Mutating a minibinder against a CheY-like receiver

The target is a bacterial CheY-like receiver.

Target sequence: MAKLLLVEDTEEIWDFLSRRLQRRGHEVVLAHDGQEGVSTAREARPEVILLDMNLPVMDGWTAARTLKDDPATRAIPIIALTAHALAGDREKALAAGCDDYHPKPVDFSKLLAQIDAALGTAS

Starting binder sequence: SEAEEDRFQRDLTALVAPIKAKYIAKIDALTARSLREGLGTPRALRKYLREYNRIGRKQERQVRRVVKKGIRAFAKAHQ

Predicted complex (target, then binder):
Amino acid sequence: MAKLLLVEDTEEIWDFLSRRLQRRGHEVVLAHDGQEGVSTAREARPEVILLDMNLPVMDGWTAARTLKDDPATRAIPIIALTAHALAGDREKALAAGCDDYHPKPVDFSKLLAQIDAALGTAS
Amino acid sequence: SEAEEDRFQRDLTALVAPIKAKYIAKIDALTARSLREGLGTPRALRKYLREYNRIGRKQERQVRRVVKKGIRAFAKAHQ
């Protein structure tokens, strides 16, 4: 269906999520820190980026801003994966340039719907 | 297998919920106190934001730990 970039540093998490996405017919490209996420987005040209905001080297907020500042990747929709409990997490994600957000732990049905919506608006 | 994963995700959400509730309460208490003391100066606002961010980082670490442990247990049970 679509090429997705998943930016996540925790193997247990990205292995579990990527397997579920692949079973739904998506191609999943992985990156394990924010800098690798930026580089991979340029090379692989994914249709949607799933971006964990809690990344060790370059945090997800910085990665999102970098992707949206670069004309080569600016058009690619970004769904922020965030901890939900903080007031203003949605506002922070949008201020960084993310197109949507999804609270952790992932609700797979809702995430699929958000991916579909992002693909529908990615023109 | 998809039904088992869906059930696991619901269980994980329930397991994380009390952690999220704890940190929501901490943020609410911080915000209420800060509003009583006033947020009208840059110093007061910076103090509030530092503590807000500290609480948020703690929540992220606890949620991540729970999610990792749950995924490991699920993977082991379904080898």
């Amino acid at each position: 269906m679509a090429k997705l970039l998943l930016v996540e540093d925790t193997e247990e998490i990205w292995d579990f999520l990527s397997r579920r996405l692949q079973r739904r017919g998506h191609e999943v490209v992985l990156a394990h820190d924010g800098q690798e996420g930026v580089s991979t987005a340029r090379e692989a040209r994914p249709e949607v980026i799933l971006l964990d905001m809690n990344l060790p080297v370059m945090d997800g907020w910085t990665a999102a801003r970098t992707l949206k500042d670069d004309p080569a990747t600016r058009a690619i929709p970004i769904i922020a994966l965030t901890a939900h409990a903080l007031a203003g997490d949605r506002e922070k994600a949008l201020a960084a340039g993310c197109d949507d957000y999804h609270p952790k732990p992932v609700d797979f049905s809702k995430l699929l719907a958000q991916i579909d919506a992002a693909l529908g608006t990615a023109s | 297998s998809e039904a088992e994963e869906d059930r696991f995700q619901r269980d994980l959400t329930a397991l994380v919920a009390p952690i999220k509730a704890k940190y929501i309460a901490k943020i609410d208490a911080l915000t209420a106190r800060s509003l009583r003391e006033g947020l009208g100066t840059p110093r007061a606002l910076r103090k509030y934001l530092r503590e807000y961010n500290r609480i948020g980082r703690k929540q992220e670490r606890q949620v991540r730990r729970v999610v990792k442990k749950g995924i490991r247990a699920f993977a082991k049970a379904h080898q």

None of these binders has been made or tested; all structures and binding effects are computed predictions.

In round one, is Q59I/I71K a gain, a loss or neutral for binding?

Result: A predicted loss. In the starting binder's second helix, Q59 rests against target A85, and I71 against target E12, I13 and F16. The variant has no reliable modelled pose. A charged lysine probably suits I13 and F16 poorly, but the two mutations cannot be judged separately here.

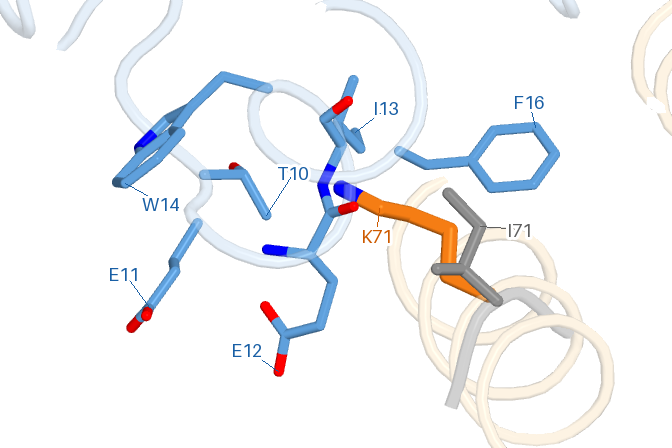
I71K laid onto the earlier pose near target E12, I13 and F16, with the old side chain gray, the new one orange and target residues blue. The close-ups each come from a single predicted structure, whose polar contacts are dashed; the text goes by what most predictions agree on, which may be fewer bonds.

Would Q59S/E60N compromise the starting binder's hold?

Result: Unlikely; the predicted hold stays about the same. Binder S59 trades the A85 contact for a hydrogen bond to target H84. Its neighbor N60 still lies against target N54 and A83, with a hydrogen bond replacing the salt bridge to K104. These new bonds may offset what is lost.

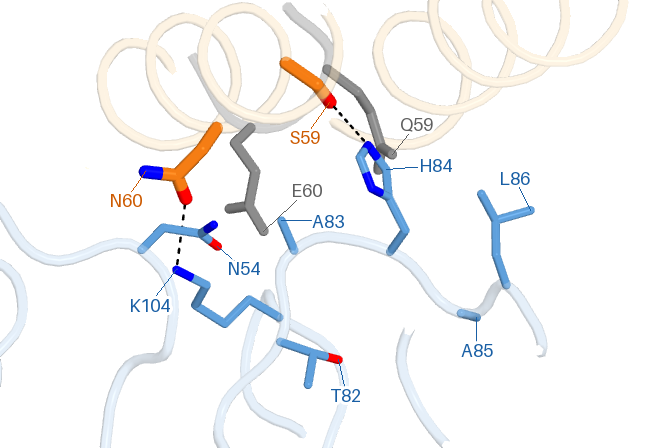
Q59S/E60N near target N54, A83, H84, A85 and K104.

Does E60Q leave binding unchanged?

Result: No, predicted binding goes down. Binder E60 pairs with target K104 and hydrogen-bonds to the A83 backbone, while the glutamine variant cannot be placed with confidence. Losing the charge is an incomplete explanation, since uncharged asparagine is tolerated alongside Q59S.

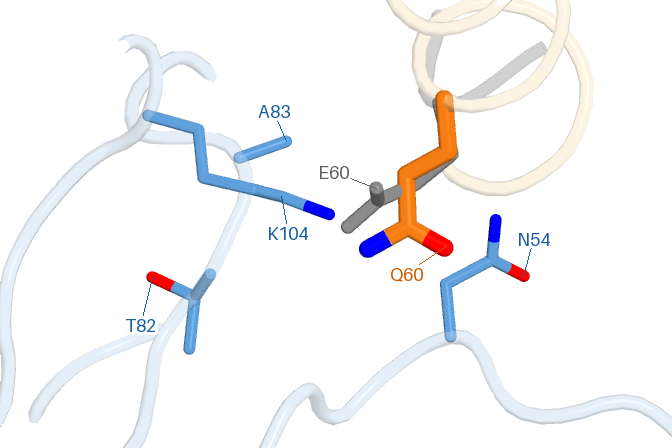
E60Q laid onto the earlier pose near target N54, T82, A83 and K104.

Is I71G a gain, a loss or neutral?

Result: A predicted loss. Glycine removes the side chain that covers target E12, I13 and F16, and no dependable pose emerges. The patch probably needs that cover, and glycine may also loosen the binder's helix.

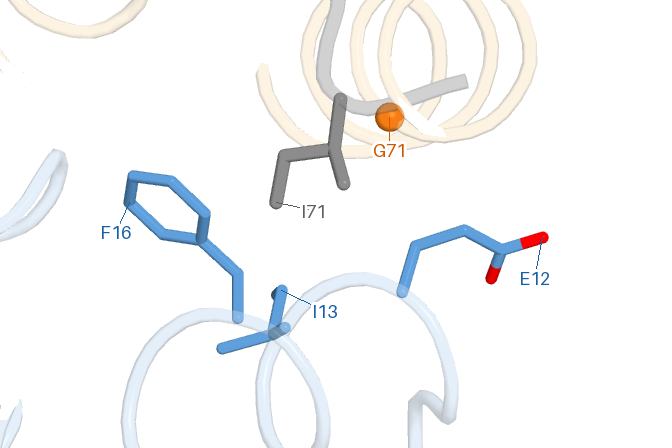
I71G beside target E12, I13 and F16.

Would Q9L weaken the binder's grip?

Result: Yes, the grip is predicted to weaken. On the binder's first helix, Q9 touches target V106 and F108 and hydrogen-bonds to R20 and the F108 backbone. Leucine's side chain can make neither bond, which may matter in this design, though the variant's pose is too uncertain to tell.

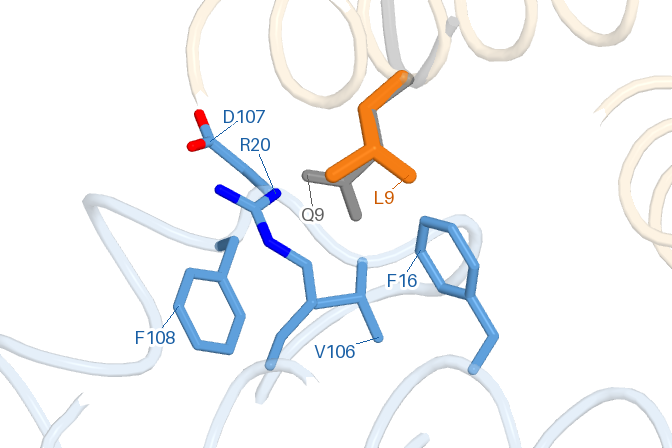
Q9L near target F16, R20, V106 and F108.

Does I71Y leave binding where it is?

Result: No, predicted binding rises sharply, and this variant replaces the start as the best design so far. Binder Y71 meets the same target residues as isoleucine: E12, I13 and F16. Its larger aromatic ring plausibly covers them more fully. Contacts also shift elsewhere, with binder Q9 reaching target F16 and giving up its bond to the F108 backbone.

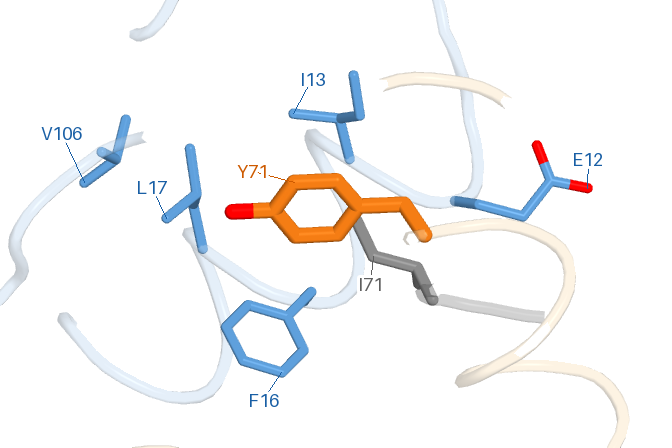
I71Y among target E12, I13, F16, L17 and V106.

With Y71 in place, is Y23A a gain, a loss or neutral?

Result: Neutral, by prediction, so it is not kept. Tyrosine and alanine at this first-helix position both only graze target L86, so the ring seems to add little.

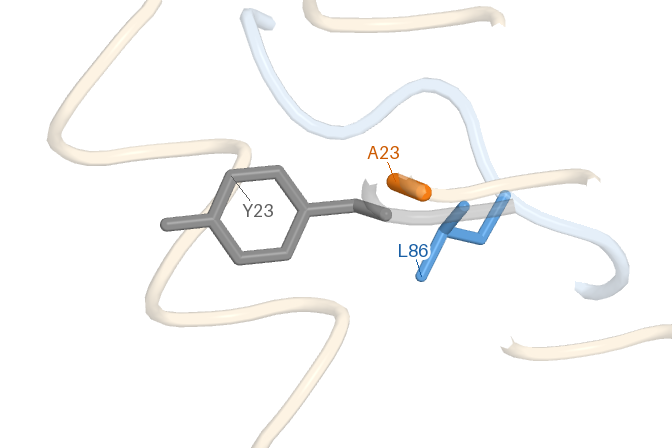
Y23A beside target L86.

Would Y52W compromise the hold on the target?

Result: Unlikely; the modelled hold is much the same. On the binder's second helix, Y52 hydrogen-bonds to the backbone of target A87, whereas tryptophan leans on H84. The exchange looks roughly even, and tyrosine stays.

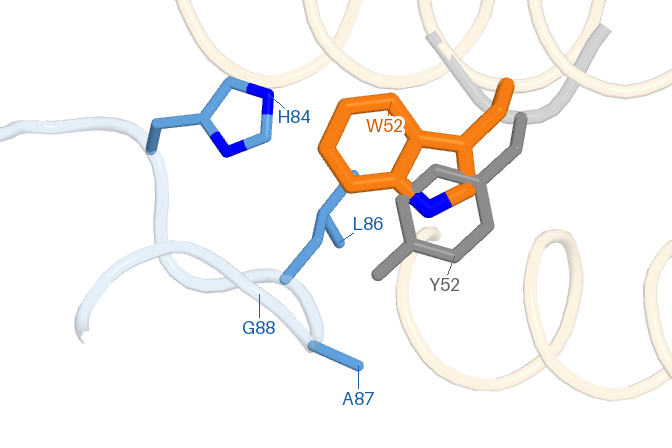
Y52W near target H84, L86, A87 and G88.

Does E2Y/R64I leave binding unchanged?

Result: Yes, predicted binding is about the same, and neither mutation is kept. Near the binder's N-terminus, E2 forms salt bridges with target R20, R23 and R24, while tyrosine simply rests on R23. In the second helix, R64I loses a salt bridge to target D9 but adds contact with A83 and removes a positive charge near K104. Those costs and benefits may cancel.

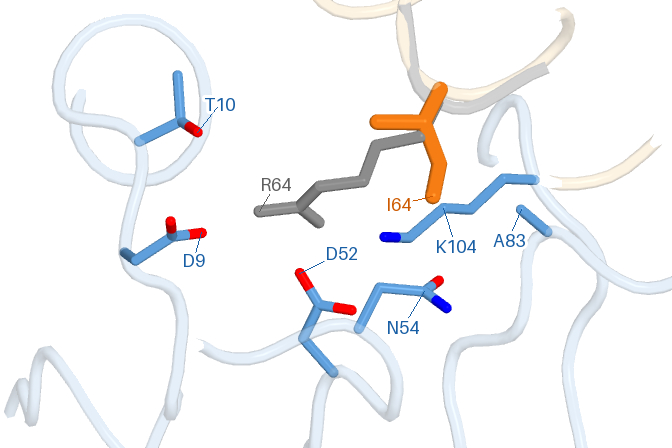
R64I near target D9, D52, N54, A83 and K104.

Does V67I count as a gain, a loss or neutral?

Result: A predicted gain, and it joins I71Y in the best design so far. Binder V67, in the second helix, touches target P105. Isoleucine keeps that contact and also reaches K104, so its extra carbon probably fills a small gap. Binder Q59 also picks up contact with target H84.

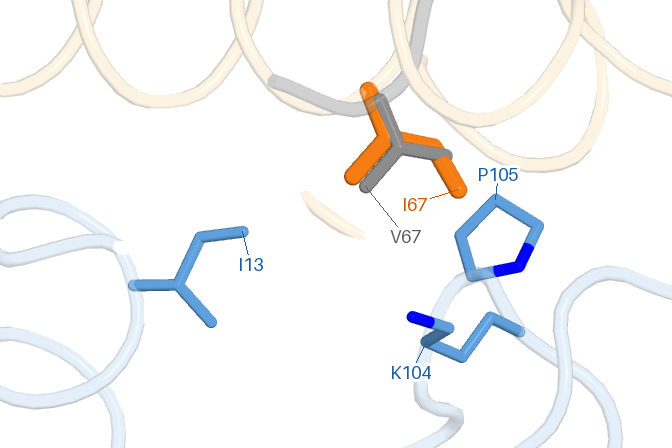
V67I beside target I13, K104 and P105.

Would Q59H loosen this new design's hold?

Result: Unlikely; the computed hold barely moves, and glutamine stays. Binder Q59 lies against target H84, while histidine finds no lasting partner. Either that contact matters little, or a new one between binder Y23 and target L86 compensates.

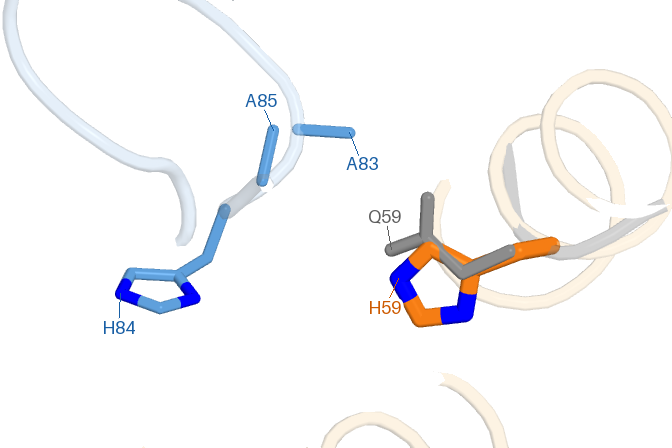
Q59H near target A83, H84 and A85.

Is binding unchanged by E60A?

Result: Yes, essentially unchanged in the prediction, so it is not carried forward. Binder E60 now hydrogen-bonds to target N54 and H84. Alanine gives up both bonds but sits against A83 and H84, suggesting that this design can do without a polar group here.

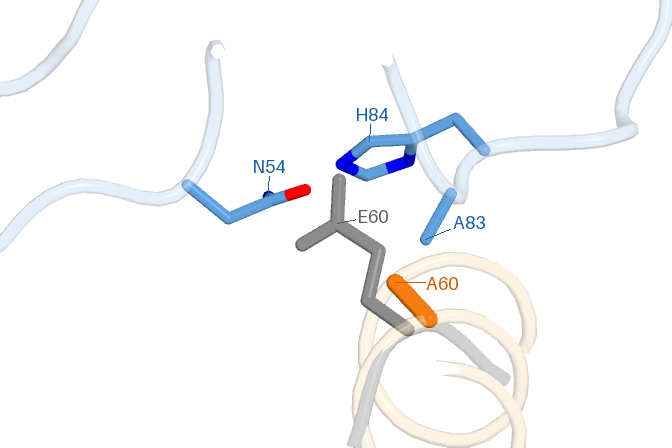
E60A beside target N54, A83 and H84.

Is Y52R/R64E a gain, a loss or neutral?

Result: A predicted gain, and both mutations enter the best design so far. Binder Y52 only skims target L86, A87 and G88 by this round, whereas arginine hydrogen-bonds to the A87 backbone. R64E swaps a salt bridge with target D9 for one with K104 and adds contact with A83, though it brings a negative charge close to target D52. The new pairings plausibly outweigh that repulsion, but neither mutation can take the credit alone.

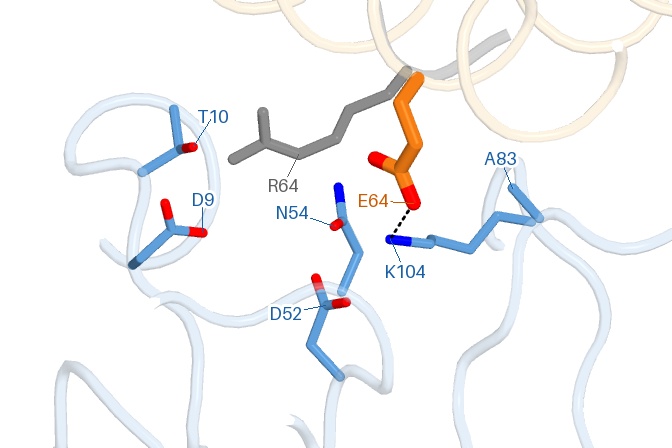
R64E near target D9, D52, N54, A83 and K104.

Would Y23A compromise the hold of this updated binder?

Result: Unlikely; the predicted hold again stays level, and tyrosine remains. Binder Y23 has no consistent contact with the target and alanine merely brushes target L86, so there appears to be little to lose.

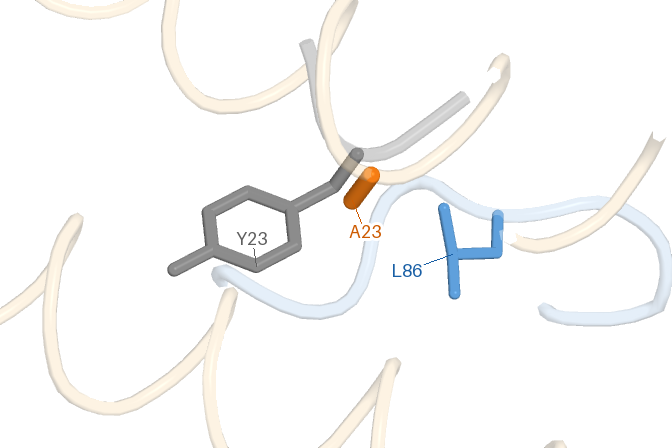
Y23A next to target L86.

Does G56T/I67Y leave binding as it is?

Result: Yes, modelled binding is about the same, and the pair is set aside. In the binder's second helix, T56 settles against target H84, which glycine hardly reaches. Binder Y67 keeps target K104 and P105 and adds I13. The contacts do not explain why this extra packing brings no benefit.

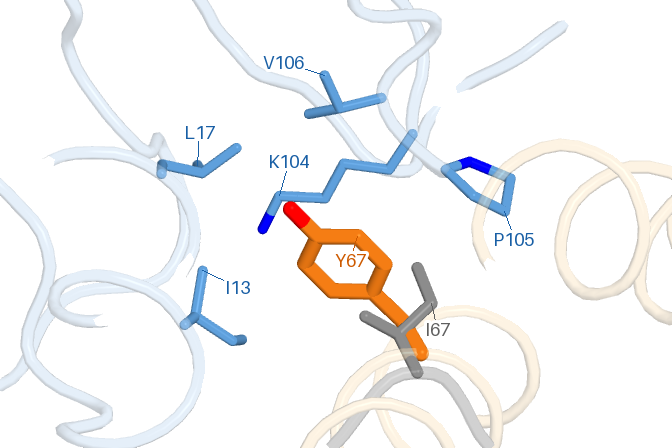
I67Y among target I13, L17, K104, P105 and V106.

Is Q9L/R52Y a gain, a loss or neutral?

Result: Predicted to be neutral, so neither mutation is kept. Binder L9 still touches target F16 but loses the hydrogen bond to R20. Binder Y52 lies against target L86 in place of arginine's bond to the A87 backbone. Q9L is a predicted loss in round five, so the mutations adopted since, or R52Y itself, may cushion it.

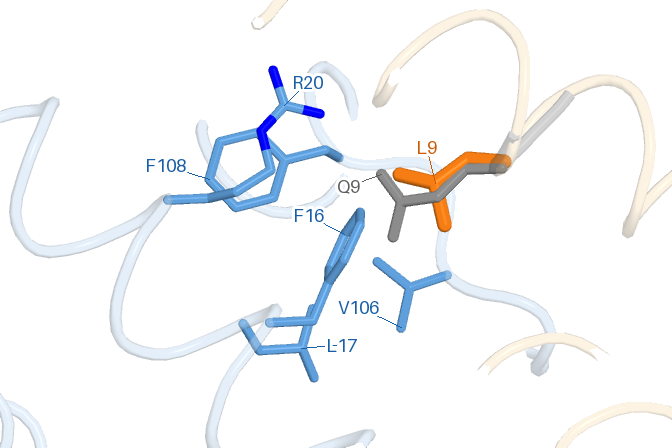
Q9L near target F16, R20, V106 and F108.

The best design overall is Y52R/R64E/V67I/I71Y. It has a confidently modelled interface and is predicted to bind far better than the start.

Final sequence: SEAEEDRFQRDLTALVAPIKAKYIAKIDALTARSLREGLGTPRALRKYLRERNRIGRKQERQVERVIKKGYRAFAKAHQ

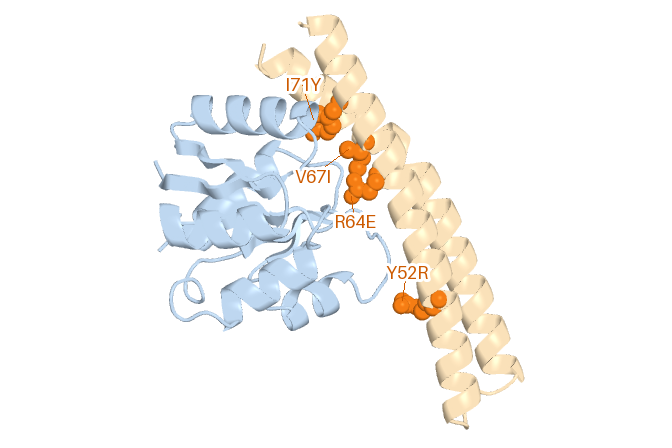
The final complex, with the target pale blue, the binder pale orange and the Y52R/R64E/V67I/I71Y side chains as orange spheres.

The predictions favor a binder that covers the target's nonpolar surface around I13, F16 and P105. Binder position 71 matters most clearly, with aromatic tyrosine well ahead of isoleucine. At position 67, isoleucine beats valine, while tyrosine paired with G56T adds nothing. Binder F8 and F74 also meet target F16, and binder L12 and V16 meet target P105, though none of these four is varied.

Around that core, the predictions favor matched polar partners. Binder R52 and E64 help as a pair, reaching the target's A87 backbone and K104. Acidic binder residues E2, E5 and D6 face target R20, R23 and R24, and binder Q9 hydrogen-bonds to R20. Binder positions 23, 59 and 60 tolerate the replacements tried in the improved designs. The changes to avoid are glycine, and probably lysine, at position 71, along with Q9L or E60Q on an otherwise unchanged starting binder.